Fitting a nanobody to an SRPBCC family protein

This site on an SRPBCC family protein from Alphaproteobacteria poses a mixed chemical problem. Greasy side chains lie near positive charges and an exposed strand edge, so a binder must cover nonpolar surface without leaving polar groups unpartnered. All structures and outcomes here are computed predictions about the interface, not measurements.

Target sequence: MREIVLSSYLNAPLDRIWTEVQRPELLSFVARPIVEFSPVVPSSFPEAWEAGDYIVSMAWRGIVPLGRQTISISHPEAPSGTRQLRDNGHSAMIKRWDHLITLELDGSGTRYTDRVAIEAGILTLPVARFAESFYAHRQRRWQKLVDSDFDYGIA

Starting nanobody: QVQLVESGGGLVQAGGSLRLSCAASGFTFGIDDMGWYRQAPGKEREFVAAIEWFFDVTYYADSVKGRFTISRDNAKNTVYLQMNSLKPEDTAVYYCAVAALEEGYISFQYTYWGQGTQVTVSS

Backbone model:
């Protein structure tokens, strides 16, 4: 098993970041253009994530089908002044892709952390390298979203 | 130590093209992305374009979209900026910059900068 921990500072209040991270639209925005997610079961996403399982289809660069994945949402108890969102994902090839987002107050802004535990057998190291780059990309997308005052329409 | 060397600047008439190069050396550890900034006399340095290391995702300032193209040659550790349809307002010193990952923390601040190359677009 490999664990990836990446953090950055977001120049927006914690409650605002918490509201945005609850949106399935946020997932699409931060993954673009690397991976595109489409809802399968249920056939549409809620306005905000609810605890439970979501079956999605994925397309690499929006073109090459990557198959289906289960997104398993929960909201763990968090210490005062923090918020946590968990996606305990999995697929047939990747036994564990357990993702914990932690938000903490940092002055007037937010310390955003992605913690990801990966188990993929002999593929664990290359999958973990991909994941590290993917989550770094996601955090760069967060920066762009915050800098644009949460304009999801930007590229 | 990290060194960034820009080249390819010069004088060109409006409507013309130039290709800038930035060769990077002295890296010991990973790079998050490489980018181009520019600074005209009496103005603040402004973002032009960037390319992300692993996925080659590109970003452009609105003022250059459709005219400038950033690309990368991983084998040469070099980033390029192809500038087409140049305008007098593109006149500036162009700087290459690199952002580096530091032990699981990403500041999104460019840590290393080149000396710059002058681009002058005459009307």
């Amino acid at each position: 098993m490999r664990e990836i921990v990446l953090s950055s500072y977001l120049n927006a209040p914690l409650d605002r970041i918490w509201t945005e991270v609850q949106r399935p639209e946020l997932l699409s925005f931060v993954a673009r253009p690397i991976v595109e997610f489409s809802p399968v079961v249920p056939s549409s996403f809620p306005e905000a994530w609810e605890a439970g399982d979501y079956i999605v289809s994925m397309a690499w660069r929006g073109i090459v089908p990557l198959g289906r994945q289960t997104i398993s949402i929960s909201h763990p108890e968090a210490p005062s002044g923090t918020r946590q969102l968990r996606d305990n994902g999995h697929s047939a090839m990747i036994k564990r892709w357990d993702h914990l987002i932690t938000l903490e107050l940092d002055g007037s802004g937010t310390r955003y952390t992605d913690r990801v535990a990966i188990e993929a057998g002999i593929l664990t190291l290359p999958v973990a390298r991909f994941a590290e780059s993917f989550y770094a990309h996601r955090q760069r997308r967060w920066q762009k979203l915050v800098d644009s005052d949460f304009d999801y329409g930007i590229a | 130590q990290v060194q960034l060397v820009e080249s390819g600047g010069g004088l060109v008439q409006a409507g013309g093209s130039l290709r800038l190069s930035c060769a990077a050396s002295g890296f010991t550890f990973g790079i998050d992305d490489m980018g181009w900034y520019r600074q005209a006399p009496g103005k603040e340095r402004e973002f032009v374009a960037a390319i992300e290391w692993f996925f080659d995702v590109t970003y452009y300032a609105d003022s250059v979209k459709g005219r400038f193209t950033i690309s990368r040659d991983n084998a040469k550790n070099t980033v390029y900026l192809q500038m087409n349809s140049l305008k007098p307002e593109d006149t500036a010193v162009y700087y290459c910059a690199v952002a580096a990952l530091e032990e699981g923390y990403i500041s999104f601040q460019y840590t290393y900068w080149g000396q710059g190359t002058q681009v002058t677009v005459s009307s």

Numbering is sequential along each chain, not by an antibody scheme. Each round makes swaps in the working design, the best nanobody so far, and is judged against it. Only improvements carry forward.

1. Q: Does the Glu52Leu, Phe54Asn, Phe55Met variant hold the target as well as before? A: No, it is predicted to hold less well. In the binder's CDR2 loop, Glu52 hydrogen-bonds to target His137, and both phenylalanines lie against target Phe130 and Ser133. The variant has no reliable pose, and no single swap can be blamed.

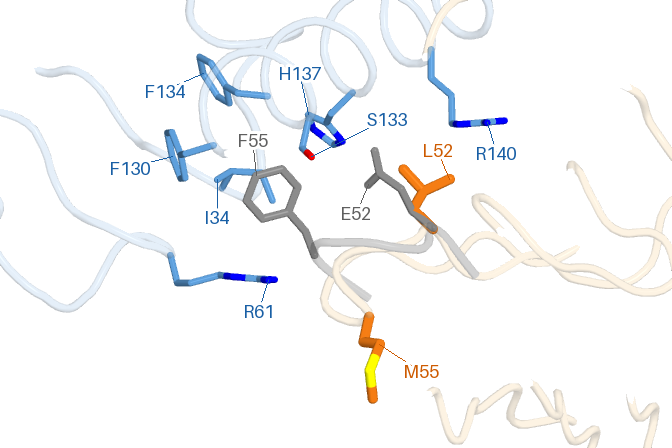
Phe55Met and Glu52Leu are overlaid on the earlier pose near target Phe130 and His137, with old side chains gray, new ones orange and target residues blue. Throughout, dashed lines are the polar contacts of just the one model drawn; only those that persist from model to model count as bonds in the text.

2. Q: What do Asp33Gly and Phe55Leu do to binding? A: They impair predicted binding. Binder Asp33 forms a salt bridge with target Arg140, while binder Phe55 nestles among target Ile34, Phe130 and Phe134. Losing the charge or the ring could matter, but the new contacts are uncertain.

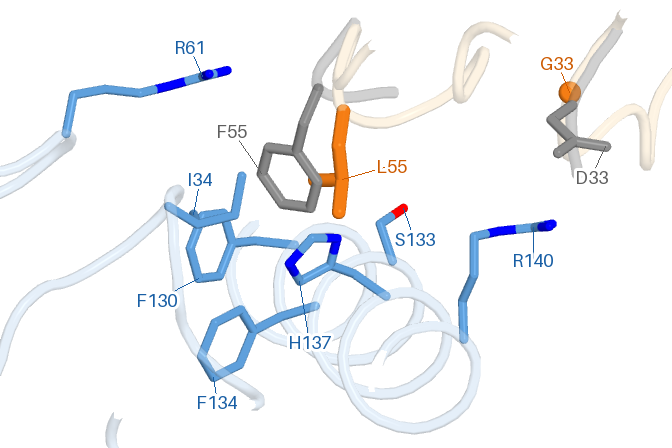
Phe55Leu and Asp33Gly are overlaid on the earlier pose near target Ile34, Phe134 and Arg140.

3. Q: Does Leu101Ile leave affinity unchanged? A: No, predicted affinity increases, and the swap is kept. In the binder's CDR3, leucine has no lasting contact, whereas isoleucine grazes target Leu6 and Ala136. Branching nearer the backbone may suit this nonpolar spot, though such light contact explains little.

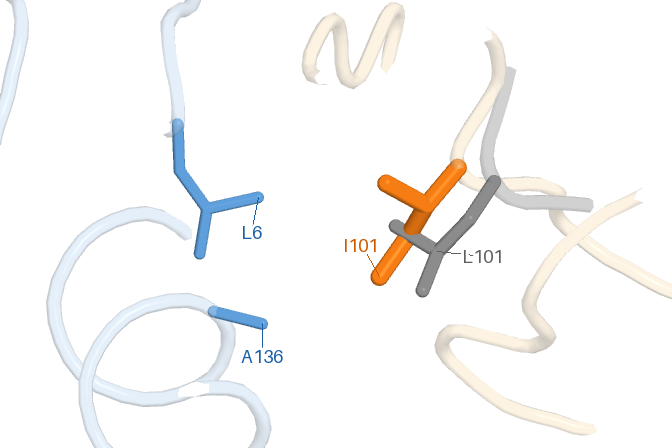
Leu101Ile is shown beside target Leu6 and Ala136.

4. Q: In which direction do Tyr59Ile, Ile101Thr and Tyr105Asp push binding? A: Sharply downward, in the prediction. Binder Tyr59 rests on target Arg140, and binder Tyr105 on target Ser7, Ser8 and Arg111. Both rings go as position 101 turns more polar, and the variant cannot be placed with confidence.

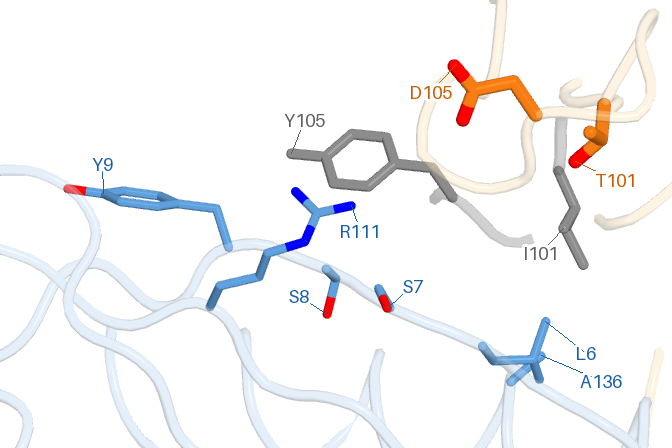
Tyr105Asp and Ile101Thr are overlaid on the earlier pose near target Leu6, Ser7 and Arg111.

5. Q: Does Glu52Asp weaken or strengthen binding? A: It greatly weakens predicted binding. Binder Glu52 hydrogen-bonds to target His137 and, in this working design, pairs with target Arg140. Aspartate keeps the charge but is one carbon shorter and yields no dependable pose, suggesting that reach matters.

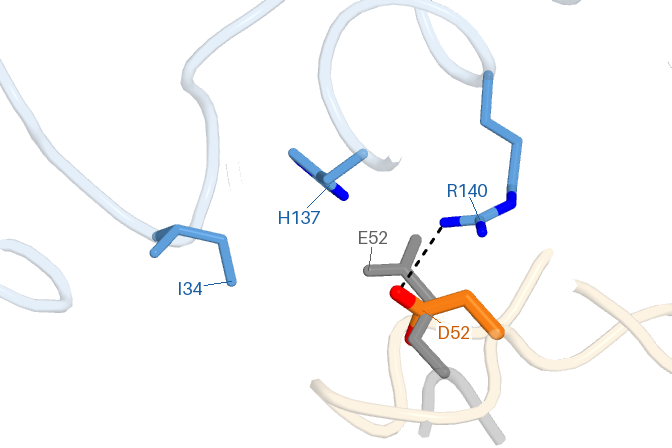
Glu52Asp is shown with target Ile34, His137 and Arg140.

6. Q: Does the Asp33Glu, Tyr105Glu, Ile106Val variant hold on as well as before? A: Yes, it is predicted to hold even better, and becomes the working design. Binder Glu105 trades ring packing for a salt bridge with target Arg111. Binder Val106 keeps the backbone hydrogen bond to target Ser7 and adds packing against target Leu6 and Gln139, while binder Ile101 also settles on that leucine. Binder Glu33 only brushes target Arg140, where aspartate made a salt bridge. The CDR3 gains may outweigh that loss, but no swap is tested alone.

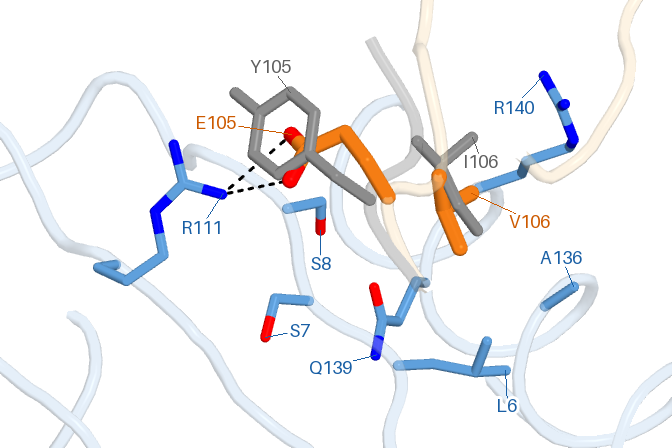
Ile106Val and Tyr105Glu are shown with target Leu6, Ser7, Arg111 and Gln139.

7. Q: What does Phe108Gly do to binding? A: It impairs modelled binding. The binder's ring lies across target Ser8, Gln139, Arg140 and Gln143, and glycine keeps none of these contacts. Even polar residues offer carbon surface, which the ring probably exploits.

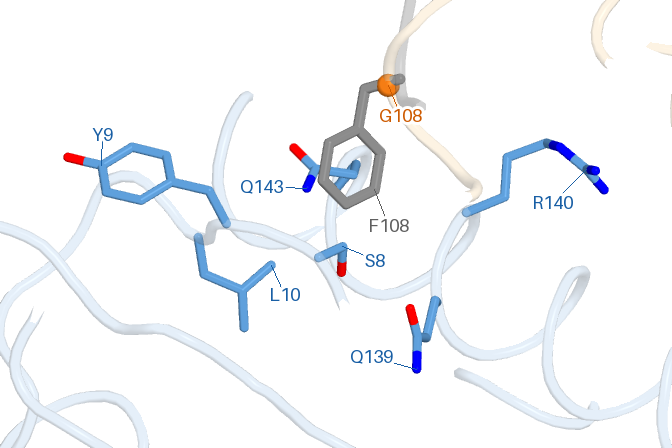
Phe108Gly is shown with target Ser8, Gln139, Arg140 and Gln143.

8. Q: Do Glu52Asp and Phe55Ile leave affinity unchanged? A: No, predicted affinity drops steeply. Binder Glu52 bonds to target His137, and binder Phe55 now also reaches target Trp60. The variant's placement is unresolved. Glu52Asp alone is very costly in round 5, so isoleucine's share is unknown.

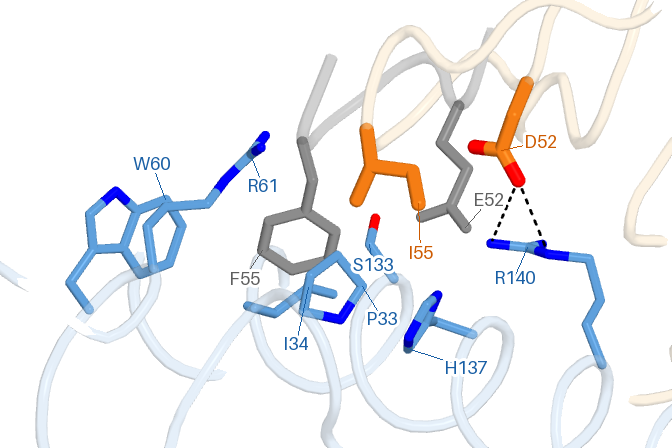
Phe55Ile and Glu52Asp are shown with target Ile34, Trp60 and His137.

9. Q: In which direction do Phe55Ser, Val57Ala and Ser107Tyr push binding? A: Far downward, as computed. Binder Phe55 sits in the target's aromatic cluster, binder Val57 touches target Pro33, and binder Ser107 has no regular partner. Lost nonpolar bulk is a plausible cause, but no trustworthy pose emerges, and the added tyrosine could contribute.

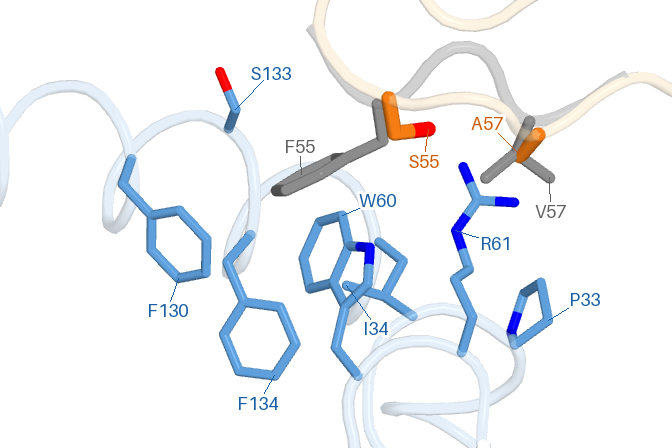
Phe55Ser and Val57Ala are overlaid on the earlier pose near target Pro33, Trp60 and Phe134.

10. Q: Does Phe54Ile weaken or strengthen binding? A: It weakens predicted binding severely. Binder Phe54 spans Arg129, Phe130 and Ser133 on a target helix, while isoleucine reaches only the serine. Greasiness alone seems unable to replace a broad, flat ring.

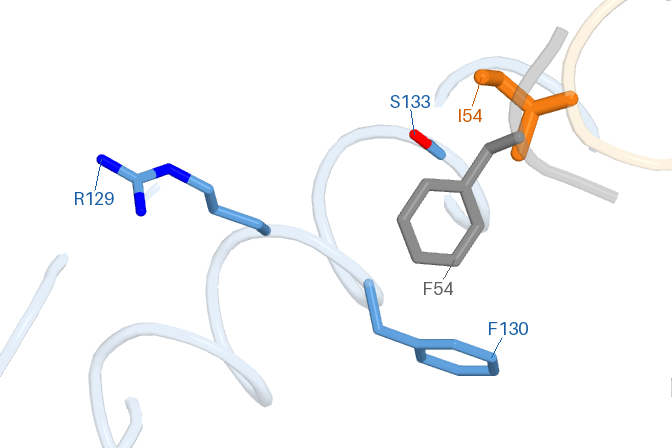
Phe54Ile is shown with target Arg129, Phe130 and Ser133.

11. Q: Does the Glu52Ser, Ala99Tyr, Gly104Lys variant hold on as well as before? A: No, its expected hold is much poorer. Binder Glu52 bonds to target His137, binder Gly104 pairs backbone to backbone with target Ser7, and binder Ala99 has no stable contact. Serine may be too short, or the larger residues may crowd CDR3, but the pose is too uncertain to tell.

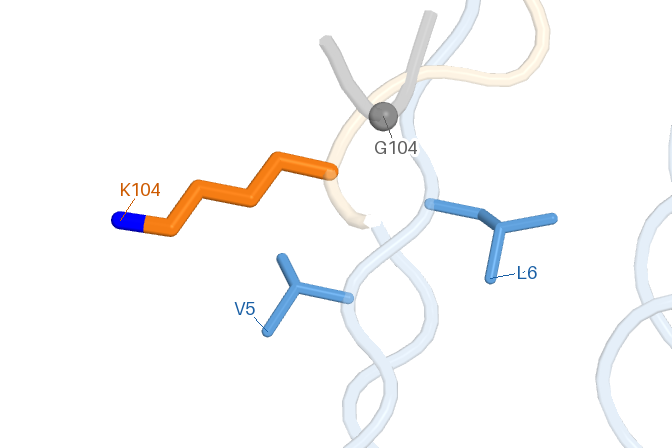
Gly104Lys is shown with target Val5 and Leu6.

12. Q: What does Glu33Trp do to binding? A: It impairs predicted binding. Tryptophan leans on target Arg140, which glutamate only skims, but the nanobody shifts. Despite new contacts with target Glu132 and Arg2, it loses its backbone bonds to target Ser7 and its salt bridge to target Arg111, apparently a poor trade.

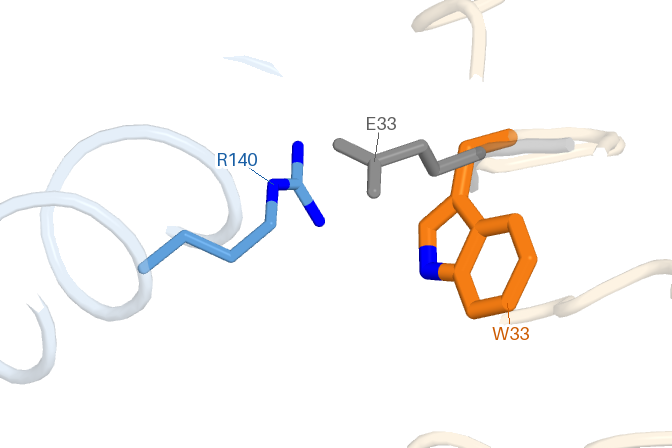
Glu33Trp is shown beside target Arg140.

13. Q: Do Phe54Leu, Phe55Glu and Val106Thr leave affinity unchanged? A: No, computed affinity falls a long way. The binder's rings cover the area around target Phe130, and binder Val106 meets target Leu6 and Ala136. Charged or polar groups probably suit these oily patches badly, although no firm pose is available to check this.

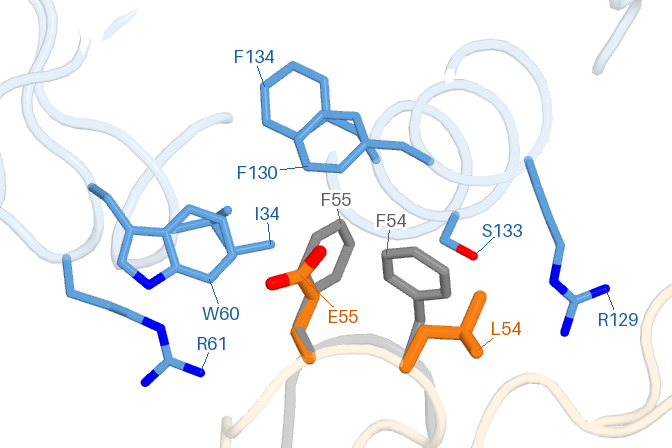
Phe55Glu and Phe54Leu are overlaid on the earlier pose near target Trp60, Phe130 and Phe134.

14. Q: In which direction do Phe55Leu, Glu105Met and Phe108Ile push binding? A: Steeply downward, in the model. Binder Leu55 misses target Trp60 and Phe134, binder Met105 touches target Val5 instead of pairing with target Arg111, and binder Ile108 misses target Gln143. Binder Gly104 also loses its backbone bond. Packing gained elsewhere appears not to compensate.

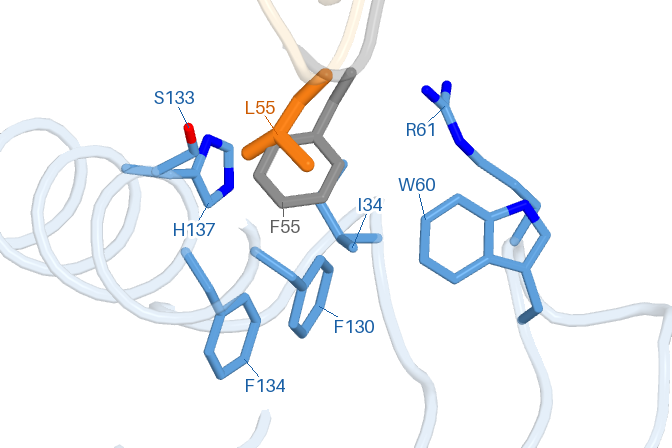
Phe55Leu is shown with target Ile34, Trp60, Phe130 and Phe134.

15. Q: Do Glu52Ser and Phe108Thr weaken or strengthen binding? A: They greatly weaken modelled binding. Small hydroxyl side chains replace the binder's acid at target His137 and its ring over target Gln139 and Arg140. Neither seems likely to span the same distance, but their positions remain unsettled.

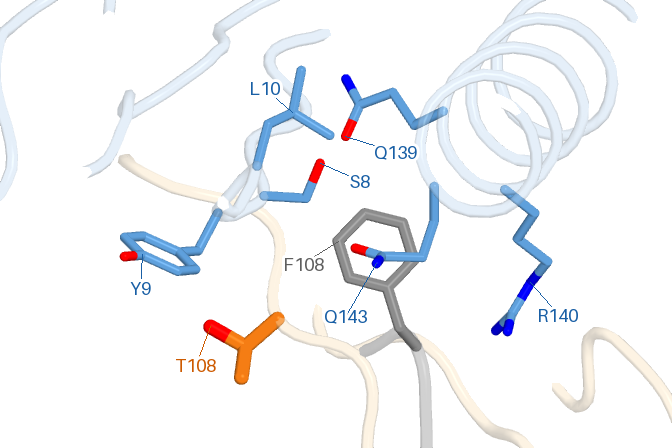
Phe108Thr is overlaid on the earlier pose near target Ser8, Gln139 and Arg140.

16. Q: Does the Phe54Leu, Val57Thr variant hold on as well as before? A: No, it is predicted to hold far less well. Binder Thr57 still meets target Pro33, but binder Leu54 retains only target Ser133, and CDR3 loses some packing. The resemblance to round 10 points to the missing ring, without isolating it.

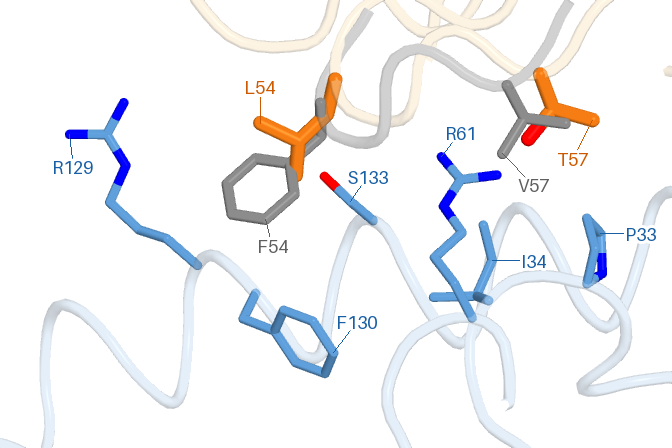
Phe54Leu and Val57Thr are shown with target Pro33, Arg129, Phe130 and Ser133.

17. Q: What do Gly30Thr and Val57Ile do to binding? A: They enhance predicted binding, and both are kept. Binder Ile57 stays on target Pro33 and extends to target Ile34, while binder Thr30 lightly meets target Glu132. Either addition may offset binder Ile101 leaving target Leu6.

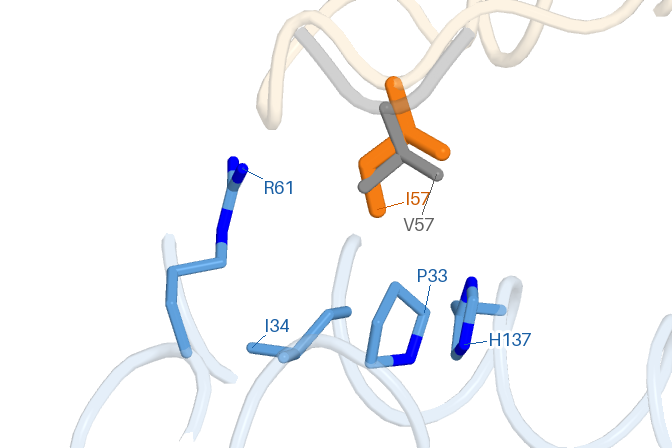
Val57Ile is shown with target Pro33 and Ile34.

The best design overall carries Gly30Thr, Asp33Glu, Val57Ile, Leu101Ile, Tyr105Glu and Ile106Val. Its interface is modelled with confidence, and it is predicted to bind far better than the starting nanobody.

Final sequence: QVQLVESGGGLVQAGGSLRLSCAASGFTFTIDEMGWYRQAPGKEREFVAAIEWFFDITYYADSVKGRFTISRDNAKNTVYLQMNSLKPEDTAVYYCAVAAIEEGEVSFQYTYWGQGTQVTVSS

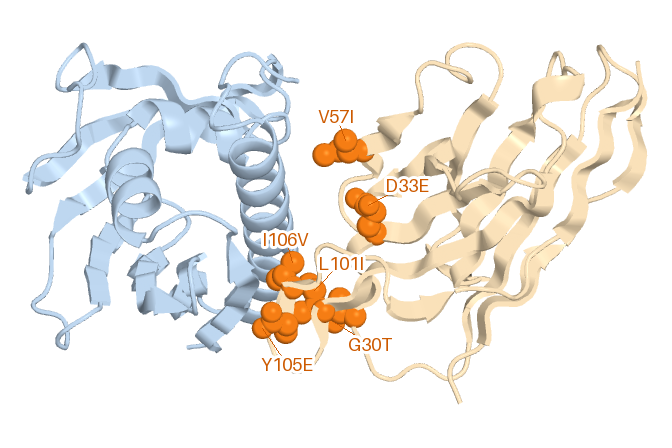
The whole final complex shows the target in pale blue and the binder in pale orange, with side chains that differ from the start as orange spheres.

What does this target want from a binder? The predictions favor aromatic rings at binder positions 54 and 55, against the target surface around Phe130, and at 108, over target Gln139 and Arg140. Single swaps support 54 and 108, whereas 55 changes only alongside other positions. They also favor well-placed acids: binder Glu52 reaching target His137, binder Glu105 facing target Arg111, and binder Asp32 and Glu33, both paired with target Arg140 in the final model. Branched nonpolar side chains suit binder positions 57, 101 and 106, while the backbones of binder Gly104 and Val106 bond to target Ser7. The predictions argue against shortening the acid at 52, replacing those rings with smaller or polar groups, and adding bulk at 33 that shifts the binder off the target's strand edge.